The target, a bacterial protein of the nuclear transport factor 2 family: MTPEEQLIQRYFEAFNRHDIEGVMACFHDHPLIVDSEGRRFEGREEVRRHYETSFALFPDGRCDLRLLTGHDGHGVAESLFHGTRPREGKVVEALGAEVVEVVNDKIKEIRDYHRPAPAKAA

The starting binder, a nanobody: EVQLVESGGGLVQAGGSLGLSCSASGLIFSSAMFGWYRQAPGKQREFVARITDSGNTLYADTVKGRFTISRDNAKNTVYLQMNSLKPEDTAVYYCSSLDSEERLYWGQGTLVTVSS

This is the structural model for those sequences.
């Protein structure tokens, strides 16, 4: 595995444990996330809140990594997100990809392209 | 401005009980979900309990049967009743809120110390 691939794999493993400190340890000092709706989360505090919100909204949430490639400061990870909305009790699944920029062995930017899908239990 | 203010922390002997309160302002209380988290020194913040706007509860396995989360919409207050306390329950306890727009807010925390 390349260093980029190893970093991204550690990021997914921390995400799936809901380990906020493990997730944040993968990020650069000045990170950026752009989500699938175009919302921007700039800097470590906004990025931390982005993940804390996901963990609070989906206590059972996890991403099953399907495809990972990375080299020369770039990575792409395809994954399937699973979670249950707490108010409705409905399963949410979202297949998509994240384009990752790596600087100094840290994630500098993620652009998220997960496809929204209808809840299966509806 | 959303504000969550915890109170009720303190020193208690093992086997004892303590009730925490969280007063919320600046949000529509009846449509928000609320949670309690805790952080022991040198450890990551961990989930304790959550209550939805409809009153459904969820507890971490480590506190099930000992802790009870509740809410009073008339007083804009969330409670955590902690019984059968153990030294392992020593932590700063944080109230959290997820509003109807899925925005997450945190209180400043209240320290609970359980002596052996």
């Amino acid at each position: 595995m390349t260093p980029e691939e190893q970093l991204i794999q550690r990021y997914f493993e921390a995400f799936n444990r809901h380990d906020i400190e493990g997730v944040m340890a993968c990020f650069h000092d000045h990170p950026l996330i752009v989500d699938s709706e175009g919302r921007r989360f700039e800097g470590r505090e906004e990025v931390r809140r982005h993940y804390e919100t996901s963990f609070a909204l989906f206590p059972d949430g996890r991403c099953d990594l399907r495809l990972l490639t990375g080299h020369d400061g770039h990575g792409v990870a395809e994954s399937l997100f699973h979670g249950t909305r707490p108010r409705e009790g409905k399963v949410v699944e979202a297949l998509g990809a994240e384009v990752v920029e790596v600087v100094n062995d840290k994630i500098k930017e993620i652009r998220d392209y997960h496809r929204p899908a209808p809840a299966k239990a509806a | 401005e959303v504000q969550l203010v915890e109170s009720g922390g303190g020193l208690v002997q093992a086997g004892g009980s303590l009730g925490l309160s969280c007063s919320a302002s600046g949000l529509i209380f009846s449509s928000a979900m609320f949670g309690w988290y805790r952080q022991a020194p040198g450890k990551q913040r961990e989930f304790v309990a959550r209550i939805t706007d409809s009153g459904n509860t969820l507890y971490a396995d480590t506190v099930k049967g000992r802790f009870t989360i509740s809410r009073d919409n008339a007083k804009n207050t969330v409670y955590l009743q902690m019984n059968s306390l153990k030294p392992e329950d020593t932590a700063v306890y944080y109230c959290s809120s997820l509003d109807s727009e899925e925005r997450l807010y945190w209180g400043q925390g209240t320290l609970v110390t359980v002596s052996s």

Numbering runs sequentially along each chain, not by an antibody scheme. All structures and outcomes here are computed, and none has been confirmed by experiment.

At the start, the nanobody's CDR1 and CDR2 binding loops meet target loops carrying Pro59, Pro86 and Arg87, and binder Asp53 forms a salt bridge with that arginine. CDR3 lies against a helical stretch bearing target Glu52, Thr53 and Leu57. From the binder's framework, Gln44 reaches target Asp19, and Trp106 reaches target Glu52.

## Asparagine at 33

Is p.Met33Asn expected to be affinity-enhancing or affinity-reducing?

Prediction: Expected to be strongly reducing, so the starting design remains the running best.

Met33, in CDR1, rests against target Pro86 and Arg87. Asparagine is shorter and polar, and probably a poor substitute for a flexible, nonpolar chain beside a proline ring. The mutant cannot be placed reliably on the target, so its own contacts are unknown.

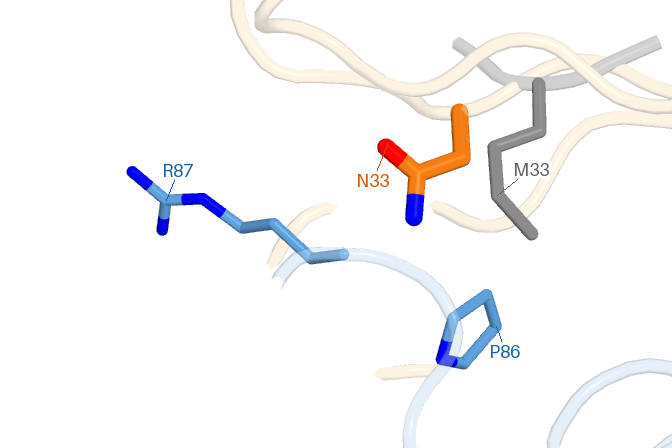
The p.Met33Asn mutation, with the old side chain in gray, the new one in orange, and target Pro86 and Arg87 in blue. In every panel, a dashed line is a polar contact in that particular model; the text follows the consensus of the predictions, so the two can differ.

## Tyrosine at 104

Should p.Leu104Tyr be considered a gain-of-binding mutant?

Prediction: No, it loses a great deal of modelled binding and is set aside.

Leu104, in CDR3, lies against target Glu52 and Thr53 while its backbone hydrogen-bonds to target Arg49. No trustworthy arrangement emerges with tyrosine, whose long, rigid ring may not fit so close to the helix.

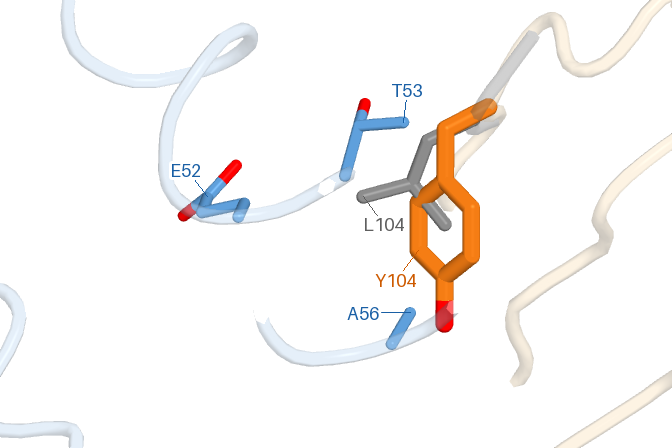
The p.Leu104Tyr mutant laid onto the earlier design's pose, beside target Glu52, Thr53 and Ala56.

## Aspartate at 31, lysine at 104

Is p.Ser31Asp/p.Leu104Lys likely to hurt the interaction with the target?

Prediction: Yes, it likely hurts it severely. Neither mutation is kept.

Ser31, in CDR1, hydrogen-bonds through its backbone to target Arg87, and binder Leu104 adjoins target Glu52. Both new charges look complementary on paper, yet the mutant finds no dependable position. Losing leucine's nonpolar packing could be responsible, but the two mutations cannot be judged separately.

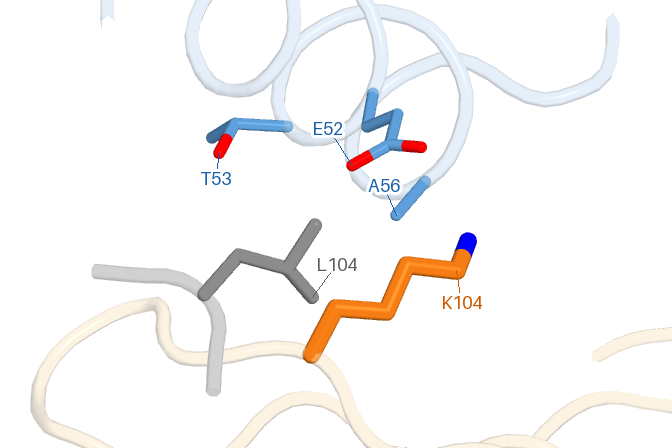
The p.Leu104Lys mutation with target Glu52, Thr53 and Ala56.

## Threonine at 28, tryptophan at 33

Is the p.Ile28Thr/p.Met33Trp mutant a weaker or stronger partner for the target?

Prediction: Much weaker, it appears, and the running best is unchanged.

Both positions are in CDR1. Ile28 has no lasting contact with the target, so suspicion falls on the bulky tryptophan, which may crowd target Pro86 and Arg87 where methionine fits. This remains a guess, since the mutations come together and the mutant's placement is uncertain.

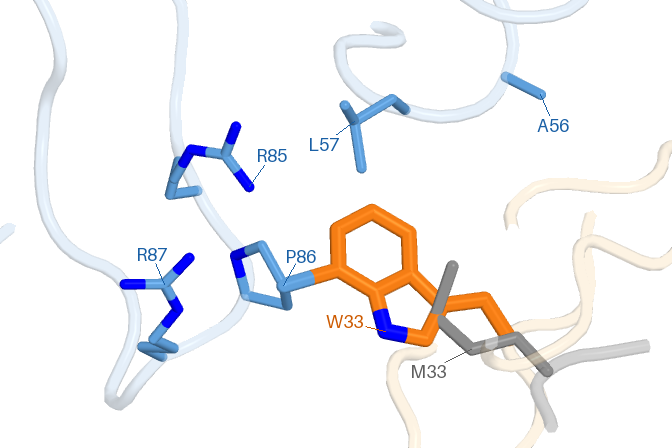
The p.Met33Trp mutation among target Ala56, Leu57, Arg85, Pro86 and Arg87.

## Arginine at 32

Is p.Ala32Arg expected to enhance affinity or reduce it?

Prediction: Expected to do neither, so alanine stays.

Ala32, in CDR1, only grazes target Arg87, and arginine finds no steady partner. Elsewhere, binder Glu102 gains a salt bridge with target Arg39, while binder Ser31 and Met33 lose their contacts with target Arg87. The gain and the losses may roughly cancel.

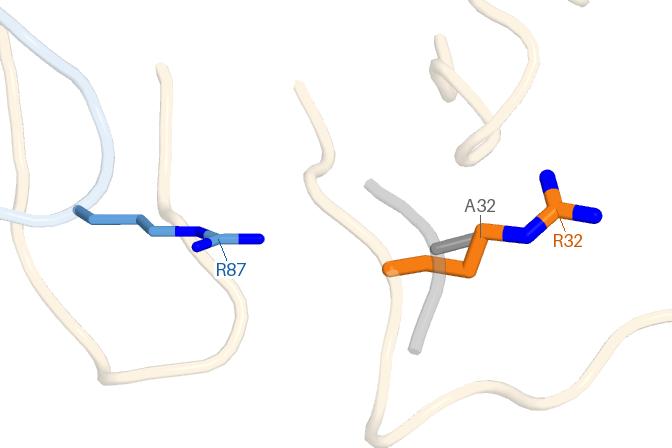
The p.Ala32Arg mutation near target Arg87.

## Aspartate at 33

Does p.Met33Asp count as a gain-of-binding mutation?

Prediction: No, computed binding falls sharply, and methionine is retained.

An acid near target Arg87 might seem attractive, but no convincing complex results. Like asparagine, aspartate gives up methionine's reach and its nonpolar surface against target Pro86. Together, the two mutants suggest that packing matters more here than a possible charge pair.

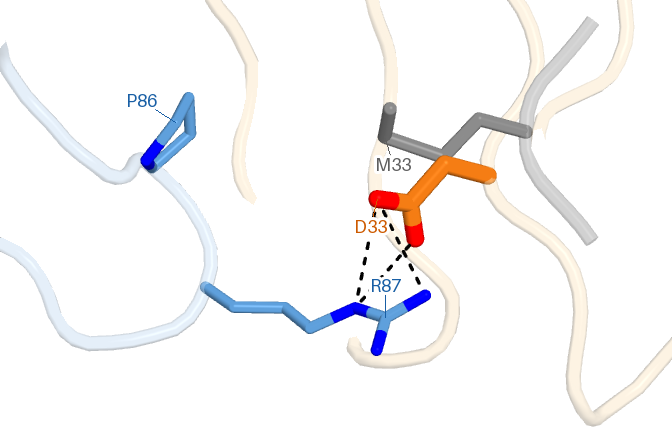
The p.Met33Asp mutation beside target Pro86 and Arg87.

## Tyrosine at 98

Could you say whether p.Leu98Tyr is likely to hurt the interaction?

Prediction: Yes, it likely does great harm, and it is dropped.

Leu98, in CDR3, meets target Leu57 in a hydrophobic contact between two leucines. Tyrosine adds bulk and a hydroxyl that this spot may not accommodate, although the mutant's position is too uncertain to show a specific clash.

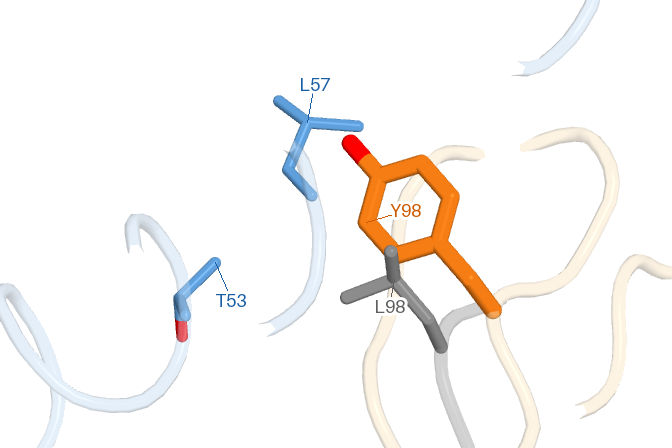
The p.Leu98Tyr mutation with target Thr53 and Leu57.

## Proline at 50

Does p.Arg50Pro make the nanobody a weaker or stronger partner?

Prediction: Weaker, it appears, so arginine stays.

Arg50, at the start of CDR2, only brushes target Pro59 and Pro86, and such light contacts do not explain the loss. Proline removes a backbone hydrogen-bond donor and may distort the strand leading into the loop. How the mutant would sit on the target is unresolved.

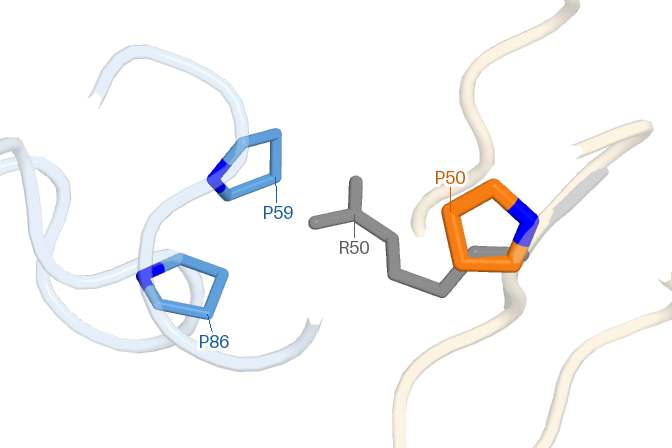
The p.Arg50Pro mutant laid onto the earlier design's pose, near target Pro59 and Pro86.

## Phenylalanine at 104

Is p.Leu104Phe expected to be affinity-enhancing or affinity-reducing?

Prediction: Expected to be reducing. The starting design is still the running best.

Phenylalanine keeps the position hydrophobic, yet yields no reliable counterpart to leucine's fit against target Glu52 and Thr53. The setback is smaller than with tyrosine, which suggests that the ring's shape is a problem and the hydroxyl an added burden.

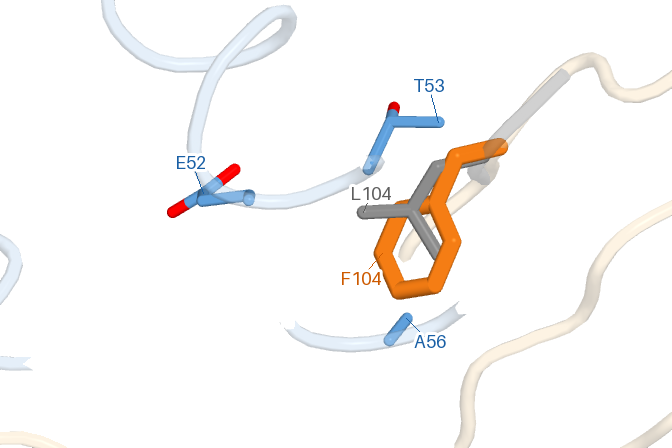
The p.Leu104Phe mutant laid onto the earlier design's pose, with target Glu52, Thr53 and Ala56.

## Glycine at 98

Should p.Leu98Gly be considered a gain-of-binding mutant?

Prediction: No, it shows a large predicted loss of binding and is discarded.

Glycine removes the side chain that meets target Leu57 and may loosen CDR3, and the mutant has no well-defined placement. Since tyrosine also fares badly, this position seems to need a nonpolar side chain of about leucine's size.

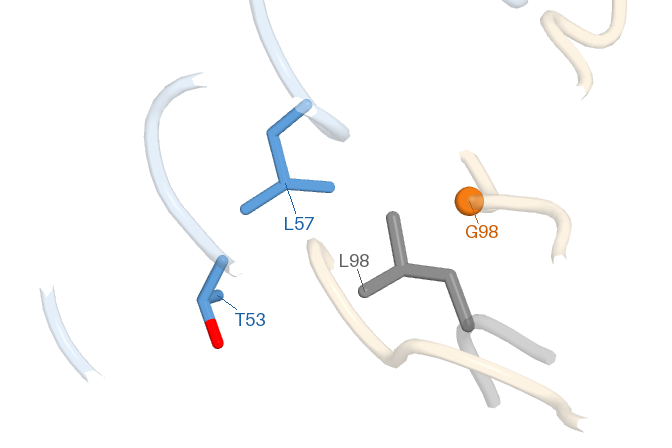
The p.Leu98Gly mutation beside target Thr53 and Leu57.

## Threonine at 54

Is p.Ser54Thr likely to hurt the interaction with the target?

Prediction: No, it should actually help, and this mutant becomes the running best.

Ser54, in CDR2, has no persistent target contact, and threonine just reaches target Arg87. The larger change is at binder Arg50, which now hydrogen-bonds to the backbone of target Leu57 and leans on target Pro59, although binder Met33 loses touch with target Arg87. Threonine's branched side chain may help indirectly by settling the loop.

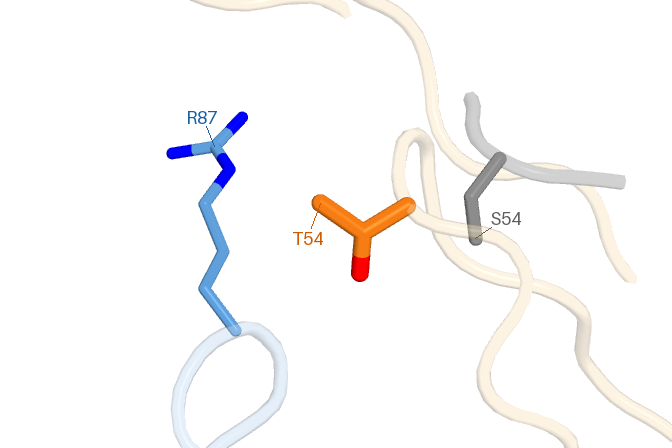
The p.Ser54Thr mutation near target Arg87.

## Serine at 32, aspartate at 55

Is the p.Ala32Ser/p.Gly55Asp mutant a weaker or stronger partner?

Prediction: Stronger, it appears. Both mutations join Thr54 in the running best.

Neither position 32 in CDR1 nor position 55 in CDR2 holds a steady target contact, before or after. Over in CDR3, however, Leu98 and Leu104 both gain packing against target Ala56. A small change in loop shape or seating could account for this, and neither mutation can be credited alone.

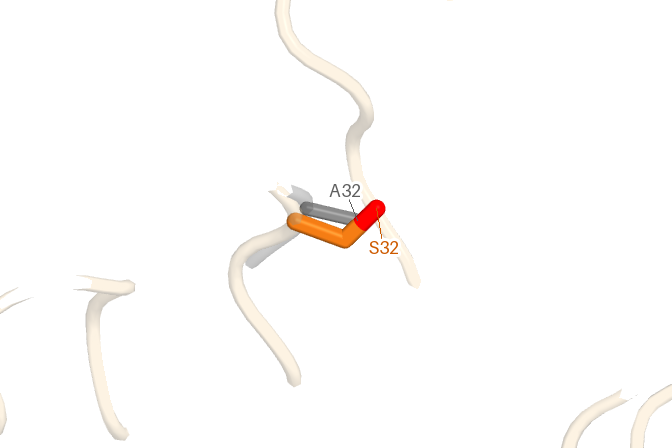
The p.Ala32Ser mutation, with no target residue close enough to be drawn.

## Serine at 52

Is p.Thr52Ser expected to raise affinity or lower it?

Prediction: Expected to raise it, and the mutation is carried into the running best.

Thr52, in CDR2, sits against target Pro86. Serine keeps that contact and adds a hydrogen bond to the proline's backbone. Nearby, binder Thr54 settles onto target Arg87, and binder Asn56 onto target Gly89. Shedding a methyl group while keeping the hydroxyl plausibly lets the two loops draw closer.

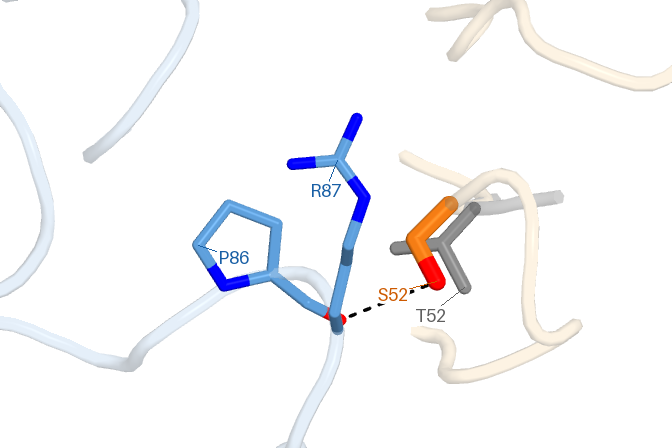
The p.Thr52Ser mutation with target Pro86 and Arg87.

## Tyrosine at 102

Does p.Glu102Tyr qualify as a gain-of-binding mutation?

Prediction: No, modelled binding is about the same, so glutamate stays.

In the running best, Glu102 of CDR3 rests on target Thr53 and hydrogen-bonds to it through the binder's backbone. Tyrosine preserves that bond and moves its packing to target Leu57. A backbone bond needs no particular side chain, which may explain the tolerance.

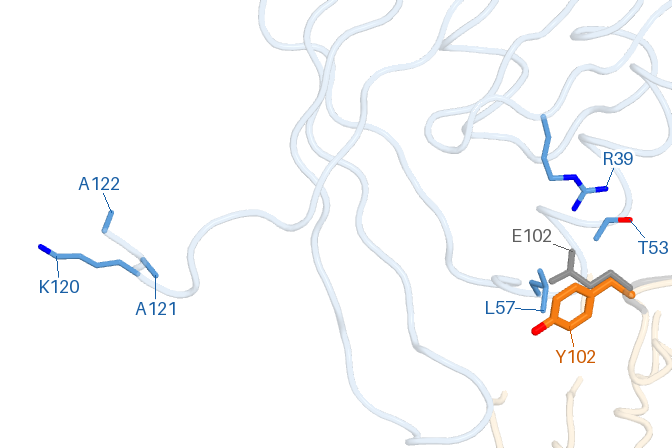
The p.Glu102Tyr mutation with target residues including Arg39, Thr53 and Leu57.

## Glycine at 56

Would you expect p.Asn56Gly to hurt the interaction?

Prediction: Yes, it likely hurts it badly, and the running best stands.

Asn56, in CDR2, hydrogen-bonds to the backbone of target Arg87 and lies against target Gly89. Glycine keeps neither contact, and binder Thr54 also loses its packing against target Arg87. A new hydrogen bond from binder Gln44 to the backbone of target Arg17 apparently cannot compensate. The asparagine amide seems to fasten CDR2 to this target loop.

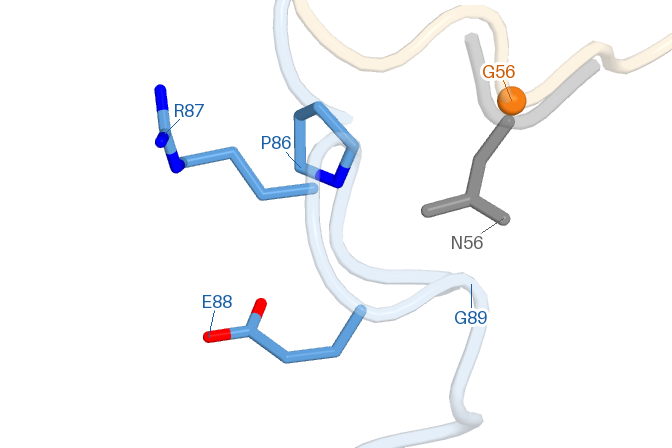
The p.Asn56Gly mutation beside target Pro86, Arg87, Glu88 and Gly89.

## Serine at 58

Is the p.Leu58Ser mutant a weaker or stronger partner for the target?

Prediction: Far weaker, it appears, so leucine is kept.

Leu58, in CDR2, covers target Pro59 and Asp60, whereas serine scarcely reaches the proline. A small polar side chain probably leaves exposed the nonpolar ring that leucine shields from water.

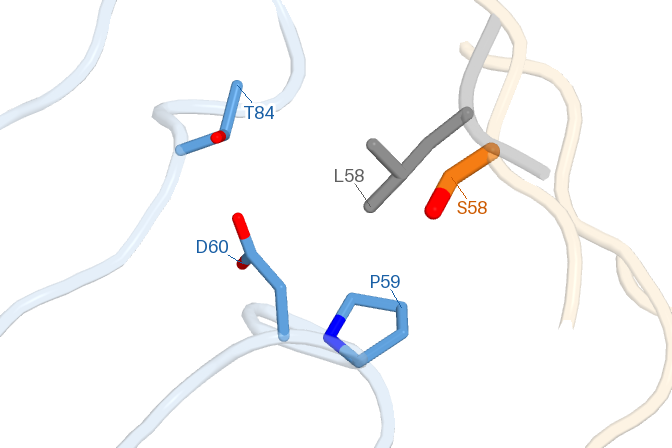
The p.Leu58Ser mutation with target Pro59, Asp60 and Thr84.

## What this target wants

The overall best design carries p.Ala32Ser/p.Thr52Ser/p.Ser54Thr/p.Gly55Asp. It is predicted to be a far better partner than the starting nanobody, and its interface is modelled with confidence.

Its sequence: EVQLVESGGGLVQAGGSLGLSCSASGLIFSSSMFGWYRQAPGKQREFVARISDTDNTLYADTVKGRFTISRDNAKNTVYLQMNSLKPEDTAVYYCSSLDSEERLYWGQGTLVTVSS

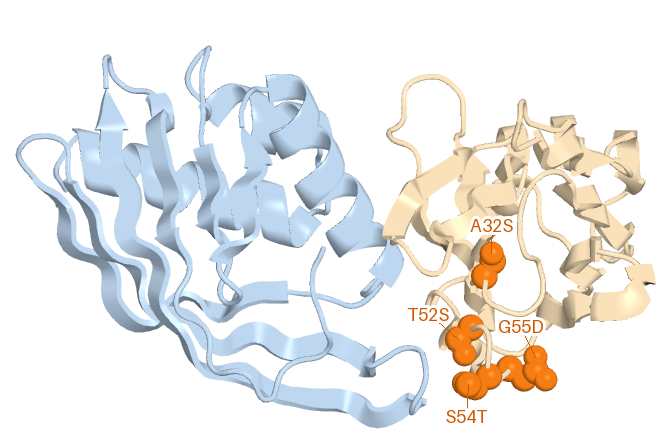
The whole final complex, with the target in pale blue, the binder in pale orange and the side chains that differ from the start as orange spheres.

The predictions favor medium-sized nonpolar side chains at four binder positions: Met33 against target Pro86, Leu58 against target Pro59 and Asp60, Leu98 against target Ala56 and Leu57, and Leu104 against target Glu52 and Ala56.

They also favor a CDR2 that hydrogen-bonds to the target's backbone. The compact polar residues Ser52, Thr54 and Asn56 do so at target Pro86 and Arg87, and the longer Arg50 at target Ala56 and Leu57. Binder Asp53 keeps its salt bridge with target Arg87, though no mutant tests its worth. Binder positions 32 and 102 appear more tolerant, and Ser32 and Asp55 are supported only as a pair.

The predictions argue against short polar residues at binder positions 33 and 58, aromatic rings at 98 and 104, glycine at 56 and 98, and proline at 50. What they favor is preserving the nonpolar contacts while making small adjustments in and around CDR2.